Reshaping a nanobody against a Pseudarthrobacter antitoxin

The starting design was a 124-residue nanobody, modelled with its CDR3 loop along a strand edge of the target, a type II prevent-host-death family antitoxin from an unclassified Pseudarthrobacter. All structures and binding outcomes here were computed, not measured.

Target: MAAFELIMTITAENKAAMDHQIAEAERIAIARAVVDGTKGIMVTRHKPNLCTVVLSDEVPYGLTRERLLM

Starting design: QVQLVESGGGLVQAGGSLRLSCAASGRTSSTYSMGWFRQAPGKEREFVAAIRLSTGLTYYADSVKGRFTISRDNAKNTVYLQMNSLKPEDTAVYYCAASEYFLFFGGPEYVDYWGQGTQVTVSS

Here is the predicted structure of the unmutated complex.
Amino acid sequence: MAAFELIMTITAENKAAMDHQIAEAERIAIARAVVDGTKGIMVTRHKPNLCTVVLSDEVPYGLTRERLLM
Amino acid sequence: QVQLVESGGGLVQAGGSLRLSCAASGRTSSTYSMGWFRQAPGKEREFVAAIRLSTGLTYYADSVKGRFTISRDNAKNTVYLQMNSLKPEDTAVYYCAASEYFLFFGGPEYVDYWGQGTQVTVSS
Repeated sequence: MAAFELIMTITAENKAAMDHQIAEAERIAIARAVVDGTKGIMVTRHKPNLCTVVLSDEVPYGLTRERLLM
Repeated sequence: QVQLVESGGGLVQAGGSLRLSCAASGRTSSTYSMGWFRQAPGKEREFVAAIRLSTGLTYYADSVKGRFTISRDNAKNTVYLQMNSLKPEDTAVYYCAASEYFLFFGGPEYVDYWGQGTQVTVSS
């Protein structure tokens, strides 16, 4: 089973706000991932106004993967 | 295919500065990240800095924080590495890298595309 830790769920009203909040959430997630040492980060854009940032063992440590779900 | 073309390497005295450029051409994605690795003689290629093209998020190796700055010009598909306060231990071949991953501590095996490398030599 995949193990993950939710860092942040982001809702934003426009692209600029979404990109800014993703950058902040990813920075937080990087700090947590470095302490954890076993997981990477998955940034998932679910909809234009909805994104999640998680630590996930599906992504190798030291990396962030971004994906779009449409 | 993505092609990466580096420029800006050279010889500089310790304490000096250099600015590296890397222009990307070919098909790129808004989710790609670009960055720099370096390889000194007899050592493994090591991470230096990365920038996520979509958001502008940056990450630096501890050894270069405060001295190096990575930046982007998305209109030109180009990233830059401003290297200040250079030390002899910064001497290396610097490689531009592009990846679908953001490489905040990842090794070179996760890079999708490499440039040819540009030599930076810092004399004492």

Numbering runs sequentially along each chain, not by an antibody scheme. CDR3 made backbone hydrogen bonds to target G62 and T64, while CDR2 leaned on a helix, its R52 forming salt bridges with target E26 and E66.

The first round tried F105→W + Y110→H. F105 lay against target Y61 and G62, and Y110 against P60 and L63. The predicted complex was much looser than with the starting design. No reliable pose emerged, leaving the cause open.

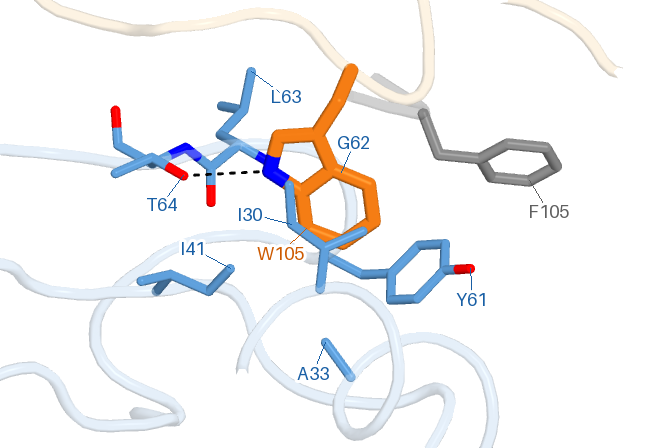
F105→W near target Y61 and G62, with the old side chain gray, the new one orange and target residues blue. Here and below, any dashes link polar atoms that lie close in one sampled model; the text goes by what most predictions agree on, which may be fewer bonds.

Next came L57→F + F104→Y. L57 touched target E26 and R27, while F104 nestled among I30, A33, I41, G62 and L63. The predicted effect was a looser hold. F57 added contacts, but Y104 lost target A33, and binder E100 lost its salt bridge to R65. A hydroxyl may suit that greasy pocket poorly.

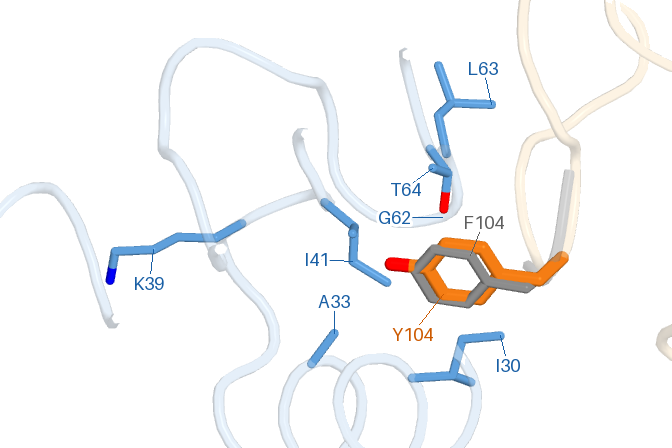
F104→Y with target I30, A33 and I41.

L57→G + F104→W revisited the same helix contact and pocket. In summary, it was a predicted setback. W104 gained hydrogen bonds to target L63 and T64, but G57 only grazed A23, and the E100 salt bridge went. Losing leucine's packing may have outweighed any gain.

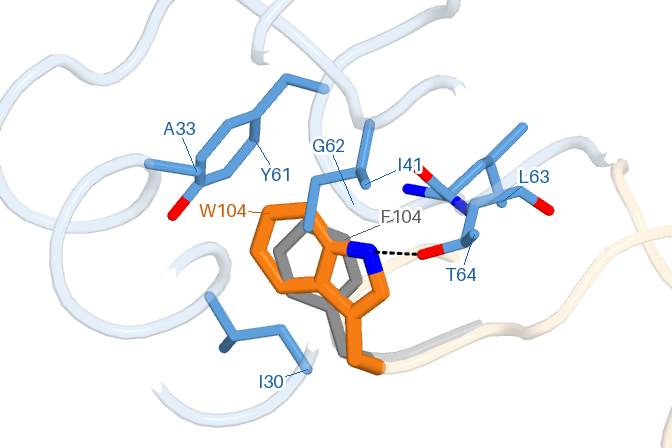
F104→W with target I30, I41, L63 and T64.

Round four combined F104→Y + G106→F + D112→P. Beside the pocket residue F104, G106 hydrogen-bonded to the backbone of target G62; D112 had no lasting contact. Put simply, the binder was expected to stick far less tightly. The model found no dependable placement, though bulk and rigidity could both strain the loop.

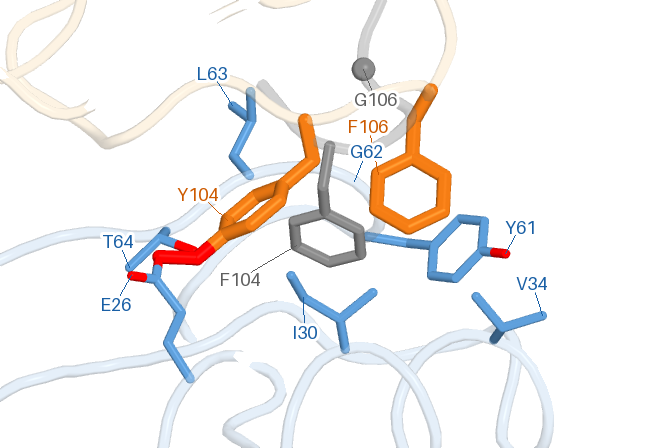
F104→Y + G106→F near target Y61, G62 and L63.

F104→W + F105→R replaced the pocket residue and its neighbor on target Y61 and G62. This variant showed a predicted gain in affinity and became the working design. W104 reached target V34 and Y61 and hydrogen-bonded to L63 and T64, while R105 touched V34 and hydrogen-bonded to Y61. Tryptophan offers a broad ring plus a hydrogen-bond donor, which plausibly helped offset the loss of the E100 salt bridge.

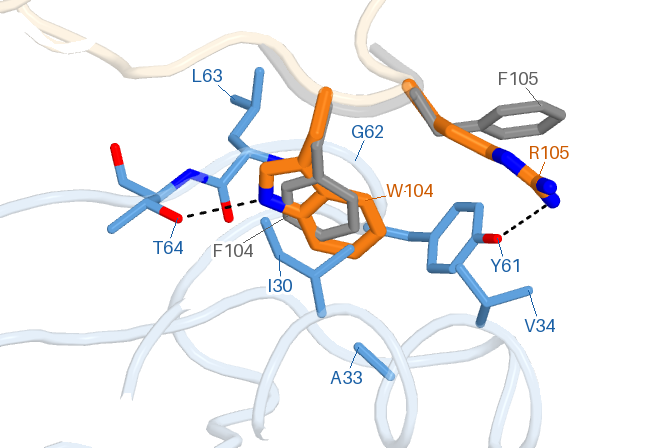
F104→W + F105→R with target V34, Y61 and T64.

W104→Y + Y110→L altered the filled pocket and the ring on target P60 and L63. According to the prediction, the binder became much worse at holding the target. Y104 lacked tryptophan's side-chain hydrogen bonds, L110 only brushed L63, and R105 lost its bond to Y61. Both smaller residues probably covered too little surface.

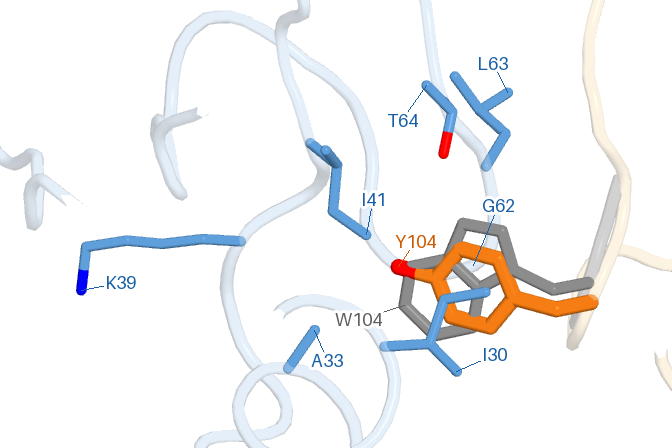
W104→Y with target I30, A33 and I41.

In F102→D + Y110→N, F102 had touched target I30 and bonded to the T64 backbone, while Y110 covered P60 and L63. The complex was likely far looser than with the working design. No trustworthy pose resulted, but small polar groups seem poor partners for these nonpolar surfaces.

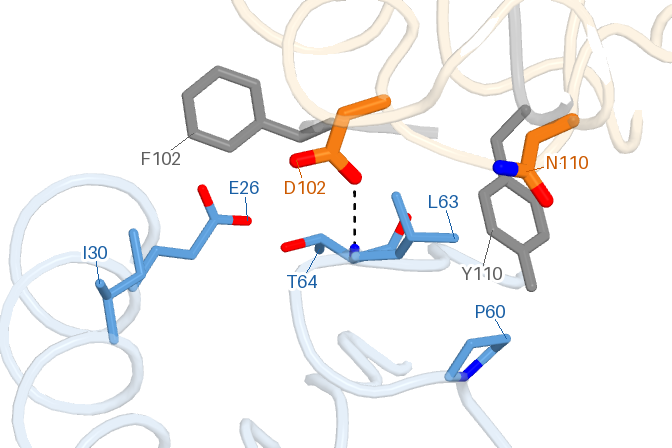
F102→D + Y110→N near target I30, P60 and L63.

Y32→R + R105→W replaced a CDR1 tyrosine hydrogen-bonded to target E66 and the arginine on V34 and Y61. The modelled hold loosened. R32 formed a salt bridge with E66, while W105 kept Y61 but lost the hydrogen bond to it and the V34 contact. Those losses may have mattered more here.

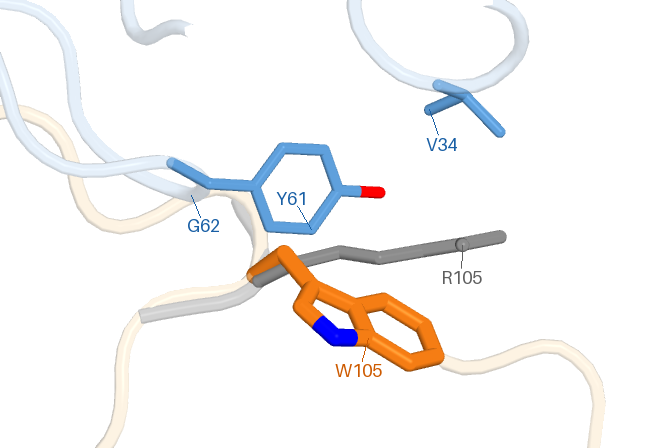
R105→W with target V34, Y61 and G62.

Round nine tried L57→S + W104→F, at the contact with target E26 and R27 and in the pocket. The computed verdict was a large setback, with no credible pose. Phenylalanine had fitted in the starting design, so its return alone seems an incomplete explanation.

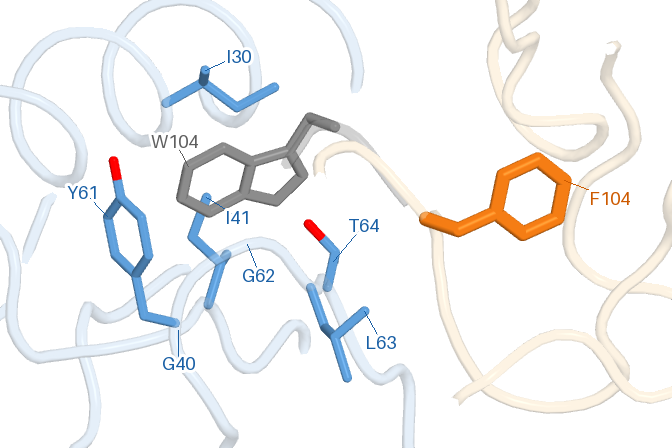
W104→F near target I30, I41 and L63, with the variant overlaid on the earlier design's pose.

W104→Y + G106→F changed two residues bonded to the backbone of target G62. In short, the binder was predicted to stick much less tightly. F106 touched target Y61, G62 and L63 but lost glycine's backbone bond, and Y104 gave up A33, V34 and the bonds to L63 and T64. Added bulk apparently could not replace those interactions.

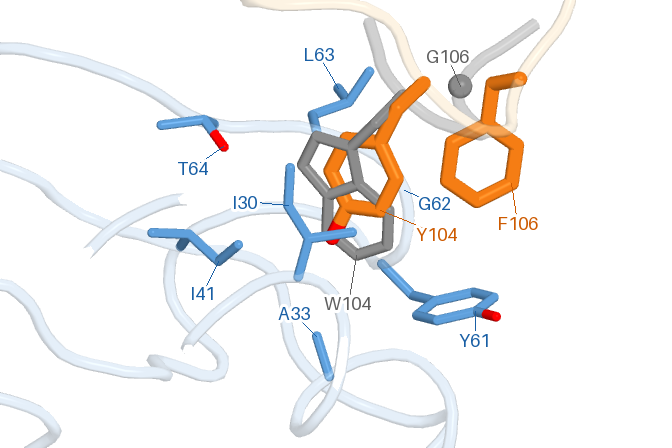
W104→Y + G106→F with target I41, G62 and L63.

Then came T55→S + Y110→E. T55 rested on target D19, I22 and A23, and Y110 on P60 and L63. The variant showed a computed loss in affinity. S55 kept only A23 and E110 only L63, suggesting that threonine's methyl and tyrosine's ring had supplied useful packing.

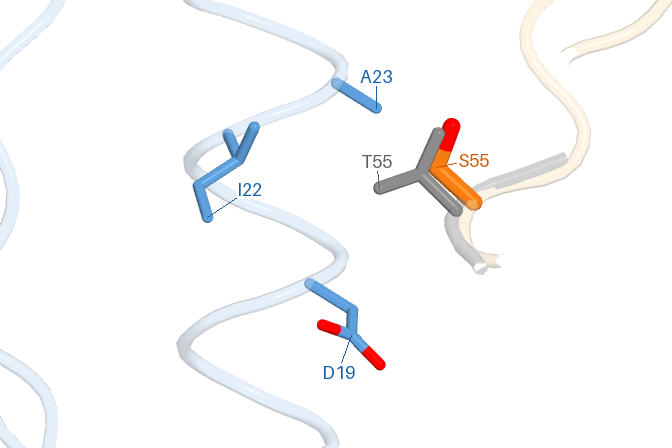
T55→S with target D19, I22 and A23.

Round twelve combined Y32→R + F102→V + L103→P. Y32 hydrogen-bonded to target E66, F102 touched I30 and bonded to T64, and L103 lay on L63. The prediction had this binder holding the target better, and it became the working design. R32 made a salt bridge with E66, binder S54 gained a hydrogen bond there, and V102 kept the backbone bond. P103 made little contact but may have stiffened the loop. R32 had also appeared in a losing variant, so its charge cannot take sole credit.

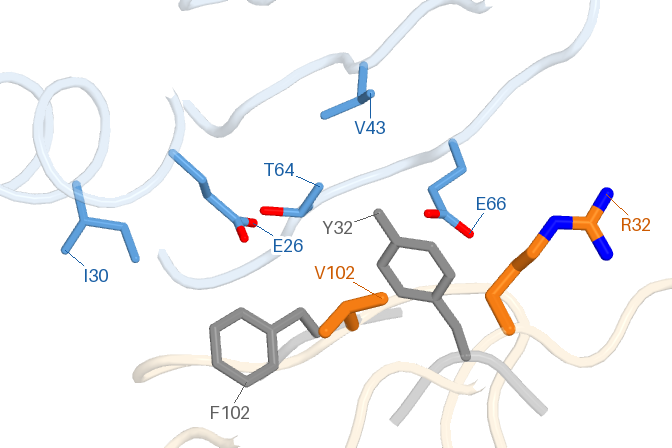
F102→V + Y32→R with target T64 and E66.

T55→L + Y101→I + V102→K followed. T55 touched target D19, Y101 spanned V59, P60, L63 and R65, and V102 bonded to T64. The complex was expected to be far looser than with the working design. Its pose was too uncertain to read, though isoleucine would probably cover less than tyrosine did.

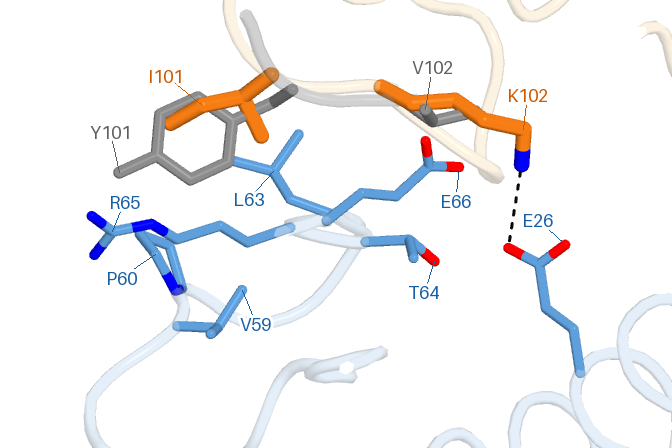
Y101→I + V102→K near target P60, L63 and R65.

In R105→W + V111→Y, R105 had contacted target V34, Y61 and G62, while V111 had no persistent contact. The predicted hold tightened, making this the working design. W105 packed on all three, without arginine's hydrogen bonds, and W104 reached G40. Y111 stayed off the target. Since W105 had featured in losing variants, the reshaped loop or Y111 may have helped it settle; the contacts do not decide this.

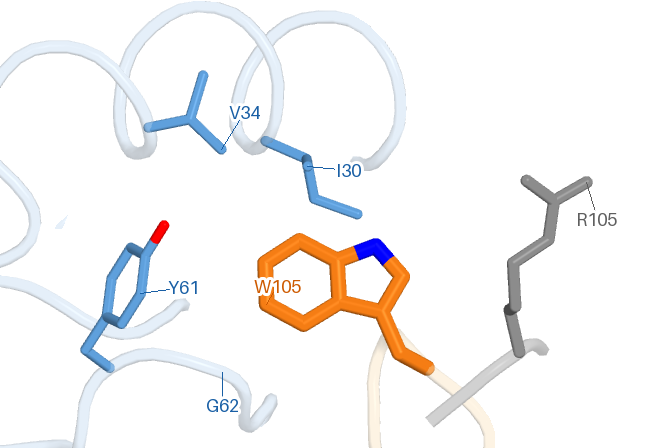
R105→W with target V34 and Y61, the old binder overlaid on the new pose.

R52→L + Y101→W + P103→K altered the salt bridges to target E26 and E66, the ring spanning P60 to R65, and the proline on L63. The result was a large predicted setback. No convincing pose formed, but leucine could not have replaced arginine's charge pairing.

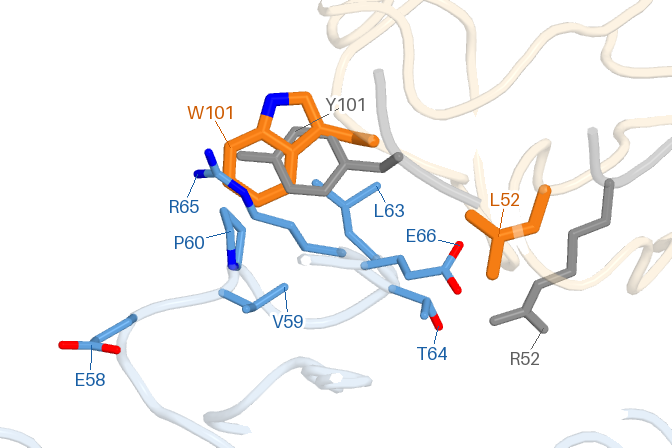
Y101→W + R52→L near target L63, R65 and E66.

R52→Y + W104→E changed that same arginine and the tryptophan among target I30, I41 and L63. Put plainly, the binder was modelled as sticking far less tightly. It found no secure placement, plausibly because it lost a positive charge beside two glutamates and put an acid at a nonpolar pocket.

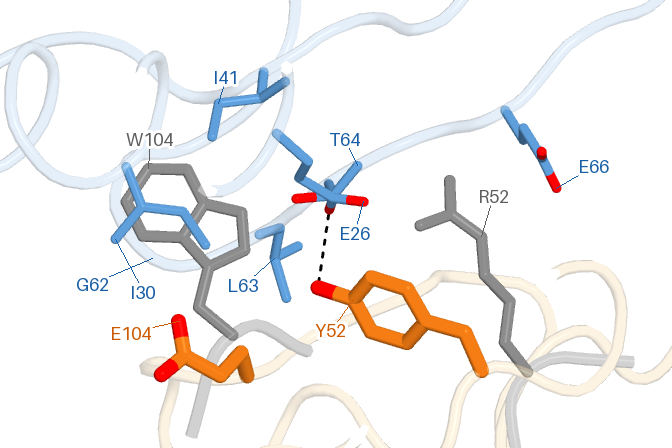
W104→E + R52→Y near target E26, I41 and E66.

P103→N + W104→Y + W105→R rewrote the stretch touching target L63, the pocket, V34 and Y61. The variant showed a large predicted loss in affinity, without a reliable pose. R105 had been accommodated before, so suspicion falls more on the other two substitutions.

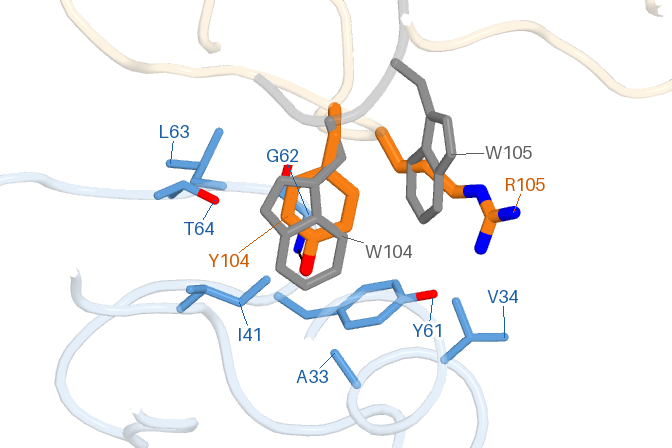
W104→Y + W105→R near target V34, I41 and Y61.

The best design overall came from round fourteen, carrying Y32→R + F102→V + L103→P + F104→W + F105→W + V111→Y. It was predicted to bind far better than the start, with a confidently modelled interface.

Final design: QVQLVESGGGLVQAGGSLRLSCAASGRTSSTRSMGWFRQAPGKEREFVAAIRLSTGLTYYADSVKGRFTISRDNAKNTVYLQMNSLKPEDTAVYYCAASEYVPWWGGPEYYDYWGQGTQVTVSS

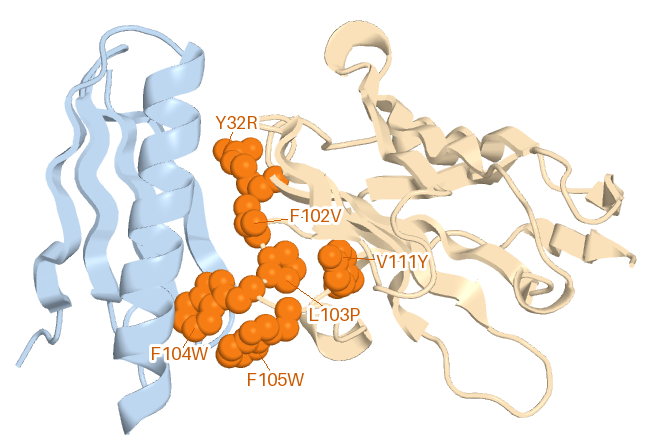
The final complex, target pale blue and binder pale orange, with side chains that differ from the start as orange spheres.

No substitution was tested alone, so the lessons remain inferences. The predictions favor a CDR3 that pairs its backbone with target G62 and T64 and puts tryptophan at binder position 104, filling the pocket of I30, A33, I41 and L63 while hydrogen-bonding at its edge. They favor tyrosines at 101 and 110 over the surface around target L63, and a long or broad side chain at 105 against V34 and Y61, with arginine or tryptophan depending on context. Target E26 and E66 suit positive partners, namely binder R52 and possibly R32, with S54 adding a hydrogen bond.

The predictions disfavored variants with tyrosine or glutamate at 104, phenylalanine at 106, a replacement for R52, or smaller side chains at 55, 57 or 110.